# Recognition of a helix-and-strand surface by a minibinder

The surface covered by the binder combines several helices, a β-strand and nearby loops, with hydrophobic side chains lying among charged ones. It belongs to a ribosomal protein/NADH dehydrogenase domain-containing protein from Saccharomycetales.

Target sequence: MIKDLAQALPRHNKLLRQITRLNIIAGTPETAFKFGPELKKLEVVIYSKNILAHGAGLKKFWKLNLPTLKFHNDDVDFVVTRVRPTKREDFDKIPLEVRLHQENGKMQKVDCTNKDNESILREVVEMMNAKLVAEKDIPTLYRYEHQKPVAEAEAEAL

Starting minibinder: MAKKISKKDKKLISEYEYLAMLMLEGASPEIIKAFKEFFRALRNGDFESANEVLRKIKKLVKKEDSEVKLLLKLVEHLFMIIASEYDGEEYFFN

All complexes here are predicted, and effects on binding are read from their interface scores rather than measured. The starting binder has no reliably modelled position on the target. Each mutant is made from, and compared with, the best design so far, called the parent.

## 1. Positions 23 and 86

Changing methionine 23 to asparagine (helix 1) and tyrosine 86 to aspartate (helix 4) has a negative predicted effect. Both substitutions trade nonpolar surface for polar groups, but the docking is too uncertain to supply an explanation.

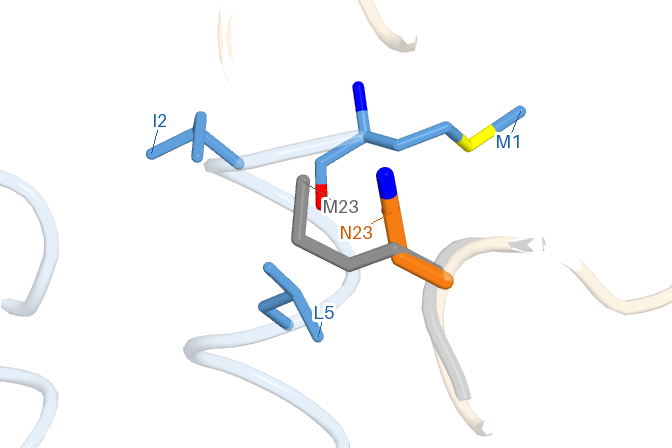
Methionine 23 to asparagine near target Met1, Ile2 and Leu5, with the old binder overlaid on the new pose (old side chain gray, new orange, target residues blue). Throughout, dashed lines are the polar contacts of just the one model drawn; only those that persist from model to model count as bonds in the text.

## 2. Positions 8 and 77

With lysine 8 to methionine (helix 1) and histidine 77 to leucine (helix 4), predicted binding is weaker. The added hydrophobicity produces no definite binding mode.

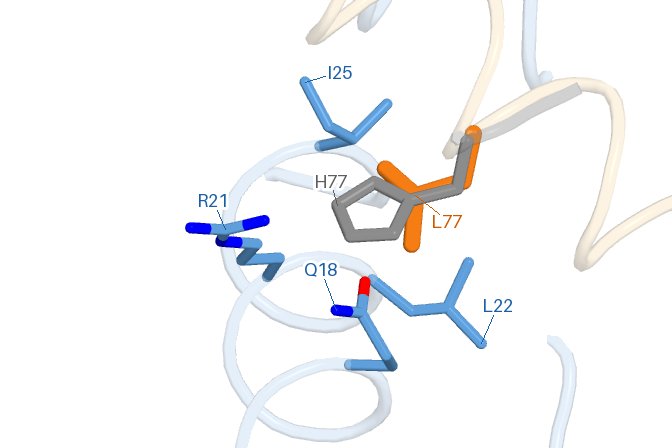
Histidine 77 to leucine near target Gln18, Arg21, Leu22 and Ile25, with the old binder overlaid.

## 3. Positions 22, 87 and 93

Leucine 22 to phenylalanine in helix 1, plus the loop substitutions aspartate 87 to alanine and phenylalanine 93 to leucine, is inferior by the score. No contact is dependable enough to say why.

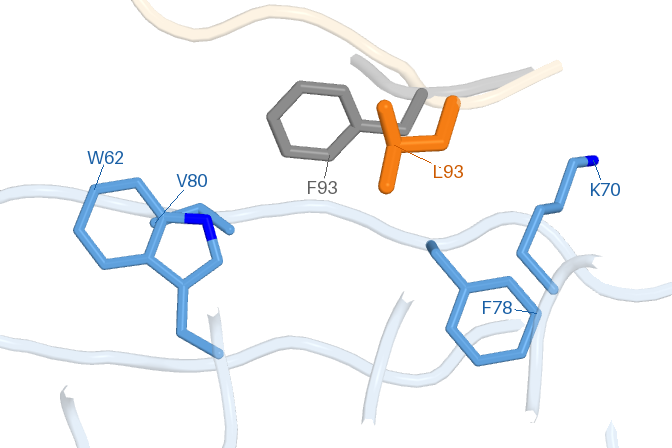
Phenylalanine 93 to leucine with target Trp62, Lys70, Phe78 and Val80.

## 4. Positions 15 and 20

Glutamate 15 to glutamine with alanine 20 to serine, both in helix 1, is predicted to be deleterious. The helix loses a negative charge and gains a hydroxyl, while its placement stays unresolved.

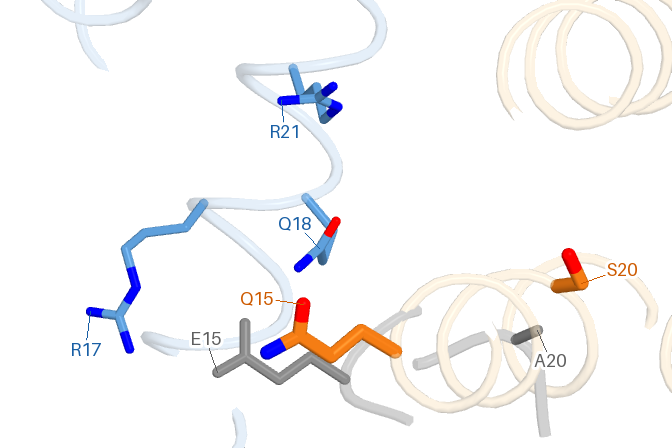
Glutamate 15 to glutamine and alanine 20 to serine with target Arg17, Gln18 and Arg21.

## 5. Position 89

Glutamate 89 to serine, in a loop, weakens predicted binding. The uncertain complex cannot show what the carboxylate contributes.

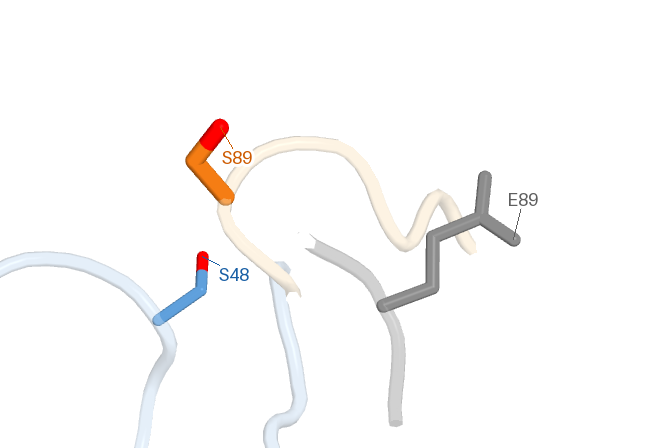
Glutamate 89 to serine near target Ser48, with the old binder overlaid.

## 6. Position 93

For phenylalanine 93 to tryptophan, in the terminal loop, the predicted effect is negative. The larger ring does not settle the docking, and the starting sequence remains the parent.

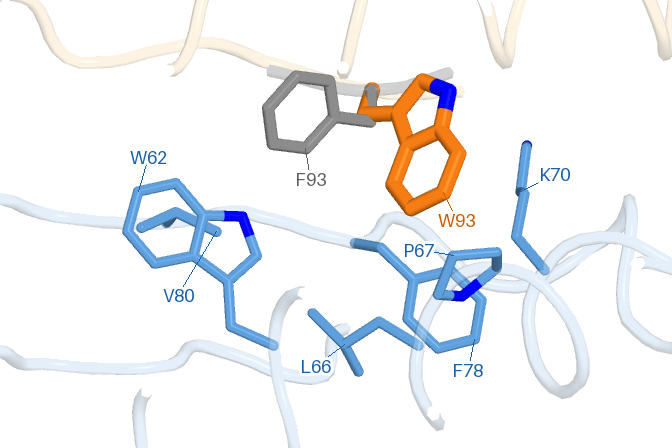
Phenylalanine 93 to tryptophan with target Trp62, Leu66, Phe78 and Val80.

## 7. Positions 25 and 71

Glutamate 25 to aspartate (loop) with leucine 71 to valine (helix 4) is predicted to be neutral. Each side chain shortens but keeps its character. The orientation is still undefined, and neither change is kept.

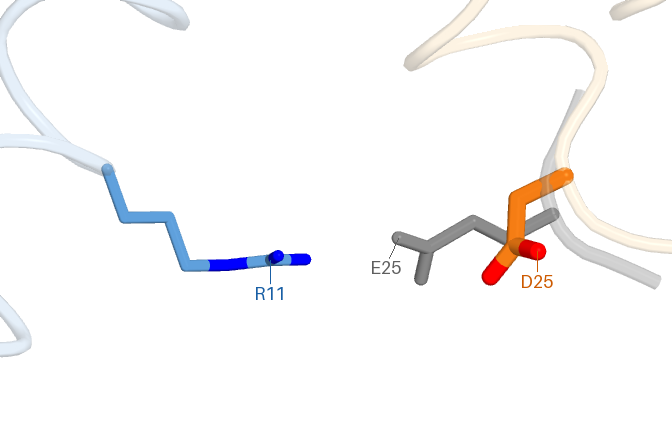
Glutamate 25 to aspartate with target Arg11.

## 8. Positions 19 and 84

Leucine 19 to tyrosine (helix 1) with serine 84 to leucine (helix 4) is predicted to be beneficial, and this mutant becomes the parent. A defined interface appears. Binder Tyr19 rests against target Leu15 and Gln18. Binder Leu84 meets target Lys59, Trp62 and Lys63, and forms a backbone hydrogen bond to target Arg82. Two separated anchors plausibly fix the orientation, though their individual contributions are unknown.

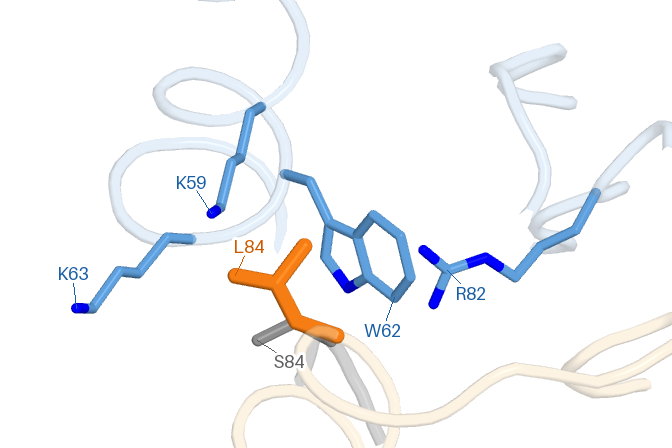
Serine 84 to leucine with target Lys59, Trp62, Lys63 and Arg82.

## 9. Position 73

Lysine 73 to valine, in helix 4, makes predicted binding much stronger and is carried forward. The lysine lay against target Phe71, hydrogen-bonded to its backbone and formed a salt bridge with target Asp74. Valine instead nestles among target Ile25, Pro67 and Phe71. This nonpolar patch apparently rewards a compact hydrophobic group more than those polar bonds.

The binder also shifts, so the gain may be distributed. Its Tyr19, Met23 and Ser66 reach target Lys14, Leu22 and Pro139, respectively, while some other contacts lapse.

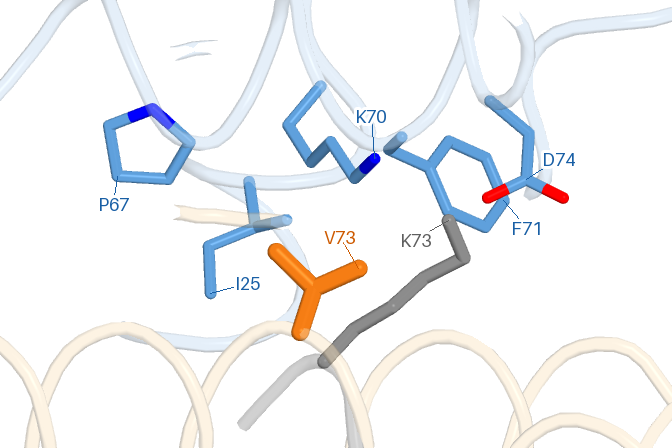
Lysine 73 to valine with target Ile25, Pro67, Phe71 and Asp74.

## 10. Positions 69 and 92

Lysine 69 to aspartate (helix 4) with phenylalanine 92 to leucine (the binder's strand) is far inferior by the score. Position 69, only grazing target Phe71 before, now grazes target Met1. Position 92 leaves target Val79 for Asp77, a poorer partner for a hydrocarbon. The binder moves, and its Met23 and Ser66 lose their recent contacts. Either substitution could be responsible.

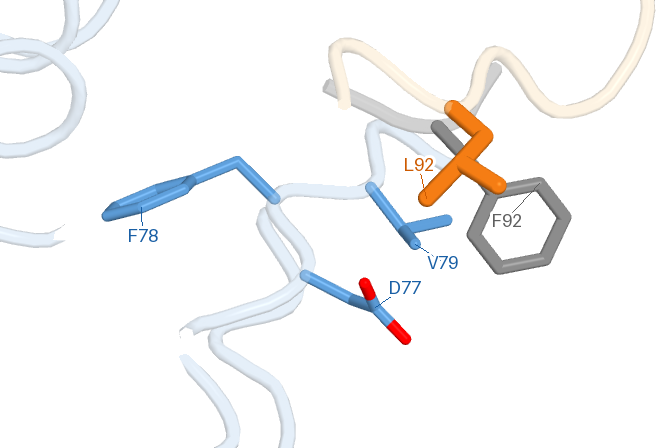
Phenylalanine 92 to leucine with target Asp77, Phe78 and Val79.

## 11. Position 85

Glutamate 85 to leucine, in helix 4, leaves predicted binding essentially unchanged and is not retained. Both side chains merely brush target Arg82, suggesting that chemistry matters little at this peripheral position.

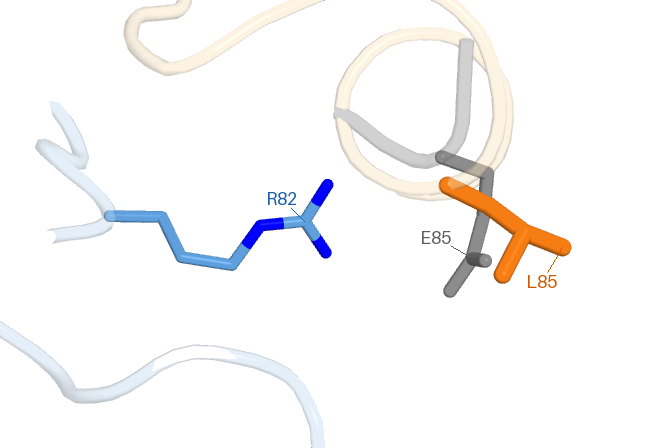
Glutamate 85 to leucine with target Arg82.

## 12. Positions 15 and 91

Glutamate 15 to proline (helix 1) with tyrosine 91 to proline (strand) has a strongly negative predicted effect. Position 15 loses its salt bridge to target Lys14. Backbone hydrogen bonds from binder residue 91 to target Val80 and from binder Glu89 to target Arg82 also disappear. Proline lacks an amide hydrogen and disrupts both helices and strand pairing, so either site could account for the loss.

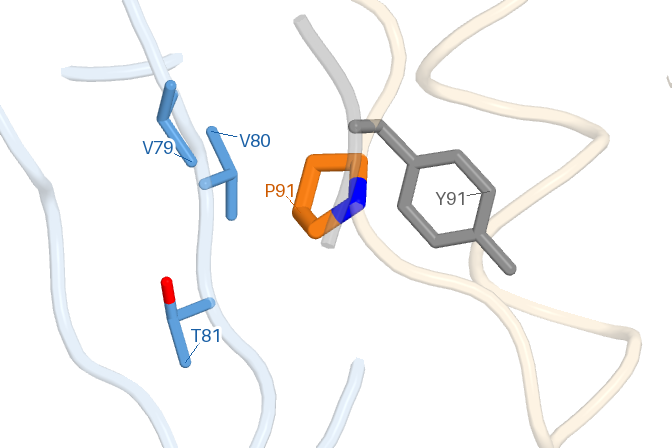
Tyrosine 91 to proline with target Val79, Val80 and Thr81.

## 13. Position 15

On its own, glutamate 15 to alanine is predicted to be highly deleterious. The salt bridge to target Lys14 vanishes, and alanine finds no lasting partner. Because alanine suits helices, the missing carboxylate is the likely cause. Glutamine and proline, in earlier unfavorable combinations, also removed this charge.

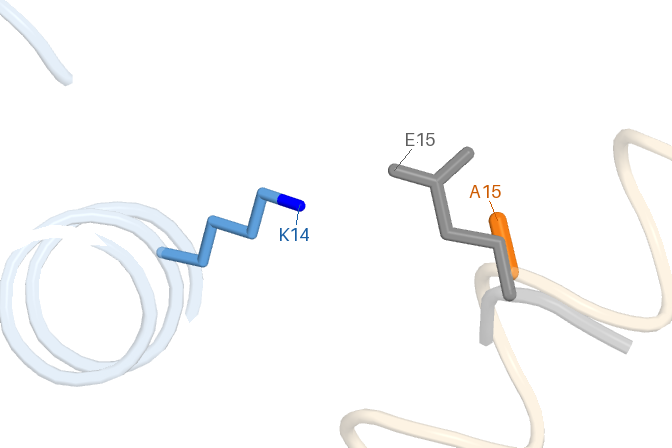
Glutamate 15 to alanine with target Lys14.

## 14. Positions 19 and 90

Tyrosine 19 to phenylalanine (helix 1) with glutamate 90 to threonine (strand) is superior by the score, giving a new parent. The ring keeps target Leu15 and Gln18 but exchanges Lys14 for Ile19 and Leu22, nonpolar surroundings suited to losing the hydroxyl. Threonine favors strands, although it only skims target Val79 to Thr81, whereas glutamate pressed against Thr81. Binder Tyr16 also gains contact with target Gln18. The benefit belongs to the pair.

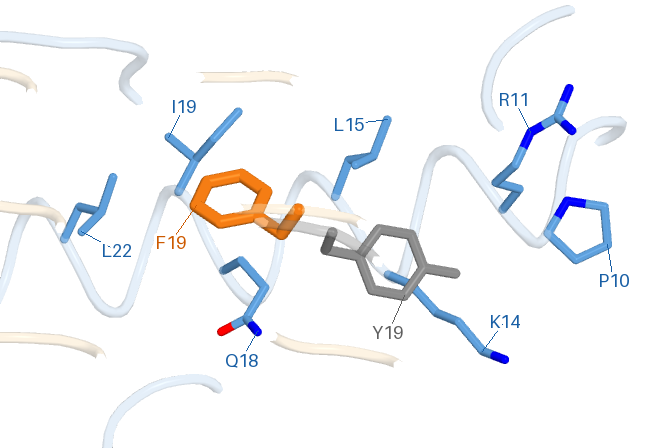
Tyrosine 19 to phenylalanine with target Leu15, Gln18, Ile19 and Leu22.

## 15. Positions 67, 69 and 87

Glutamate 67 to methionine and lysine 69 to tyrosine (helix 4), with aspartate 87 to asparagine (loop), have no clear predicted effect, so the parent stands. Binder Met67 gains target Leu141, Tyr69 lies on target Phe71 as lysine did, and position 87 loses its faint contact with target Arg84. Binder Glu15 gains salt bridges to target Arg17 and Arg21, but binder Lys63 approaches the like-charged target Lys34. Gains and losses may cancel.

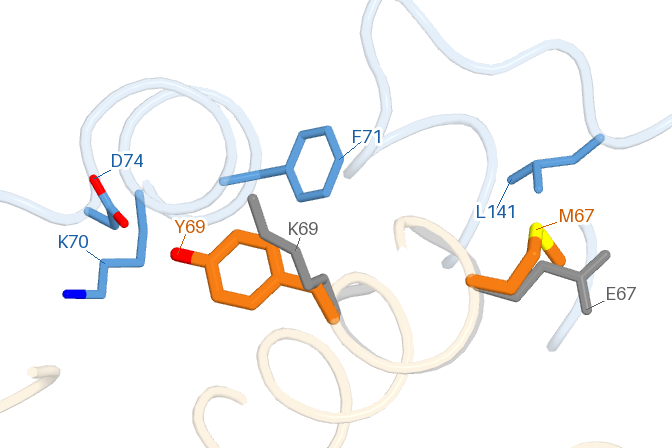
Lysine 69 to tyrosine and glutamate 67 to methionine with target Phe71 and Leu141.

## 16. Position 89

Glutamate 89 to serine, unfavorable in the starting design, is predicted to be neutral in this parent and is not kept. The loop residue loses its backbone hydrogen bond to target Arg82, while binder Thr90 gains one to target Val80. The strand pairing seems to adjust and compensate.

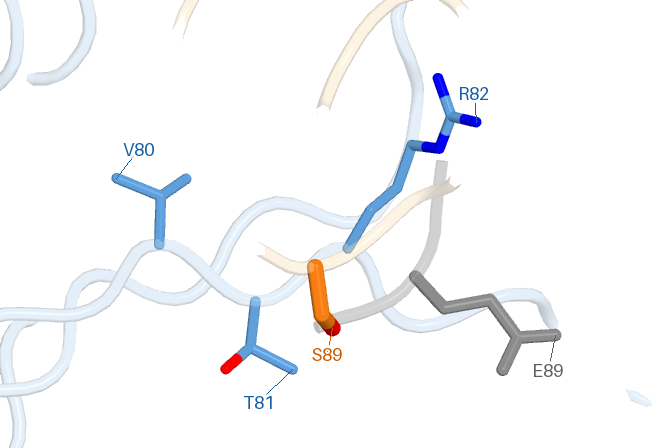
Glutamate 89 to serine with target Val80, Thr81 and Arg82.

## 17. Positions 53, 77 and 91

Combining valine 53 to alanine (helix 3), histidine 77 to phenylalanine (helix 4) and tyrosine 91 to phenylalanine (strand) has a positive predicted effect, and all three are retained. Position 53 has no persistent target contact either way, and position 91 keeps its backbone bond to target Val80.

Histidine hydrogen-bonded to the backbone of target Trp62 and touched Lys63 and Pro67. Phenylalanine instead covers target Leu66, Pro67 and Lys70, and binder Asn94 gains a backbone hydrogen bond to that lysine. Better nonpolar packing is a plausible reason, but no mutant isolates it, and leucine at 77 belonged to an unfavorable early pair.

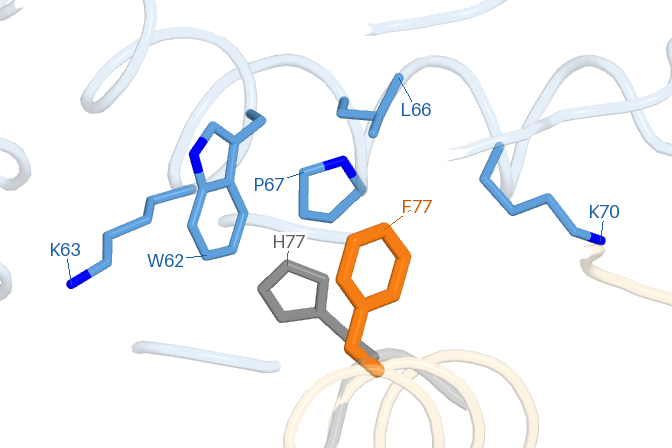
Histidine 77 to phenylalanine with target Trp62, Leu66, Pro67 and Lys70.

## 18. Position 70

With leucine 70 to tyrosine, in helix 4, predicted binding is much weaker. Both residues contact target Ile25, Ala26, Phe71 and Pro139, so the partners alone do not explain it. The bulkier, hydroxyl-bearing ring may fit this nonpolar pocket poorly. Elsewhere, binder Glu15 trades target Lys14 for Arg17 and Arg21, and binder Lys58 loses its salt bridge to target Asp74.

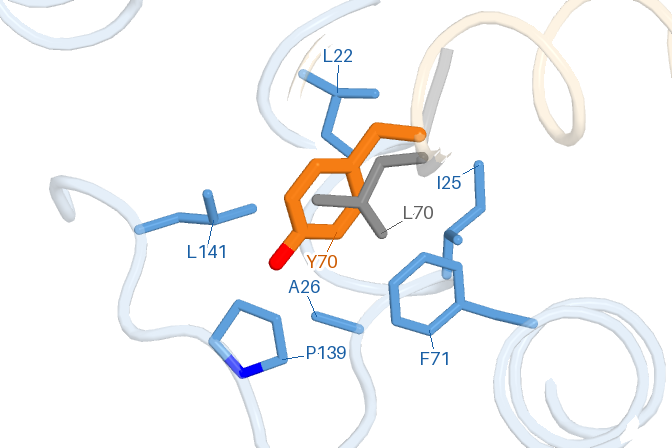
Leucine 70 to tyrosine with target Ile25, Ala26, Phe71 and Pro139.

## The resulting design

Mutant 17 is the best overall, far superior to the start by the score and with a confidently predicted interface. It carries Phe19, Ala53, Val73, Phe77, Leu84, Thr90 and Phe91.

Final sequence: MAKKISKKDKKLISEYEYFAMLMLEGASPEIIKAFKEFFRALRNGDFESANEALRKIKKLVKKEDSEVKLLLVLVEFLFMIIALEYDGETFFFN

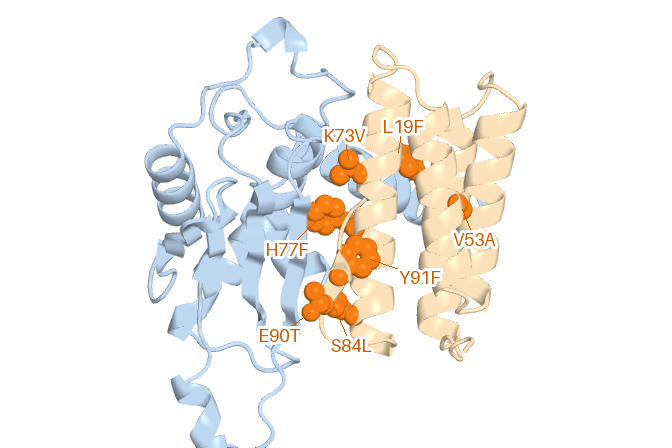
The final complex, with the target pale blue, the binder pale orange and side chains differing from the start as orange spheres.

## What the target asks of a binder

The predictions favor a hydrophobic face on binder helix 4. Compact aliphatic residues suit positions 70 and 73, against target Ile25 and Phe71. Binder Leu74, Phe77, Met80 and Leu84 extend this face across target Leu22, Pro67, Trp62 and Val80. Single substitutions argue against tyrosine at 70 and lysine at 73.

On helix 1, the favored arrangement has an acidic residue at 15, facing target Lys14, and an aromatic ring at 19, against target Leu15, Ile19 and Leu22, though support for the ring comes only from combined substitutions.

Finally, the models pair the backbone of binder residues 89, 91 and 93 with target Arg82, Val80 and Phe78. They argue for keeping proline out of this segment, and show no gain from extra hydrophobic surface at peripheral positions such as 85.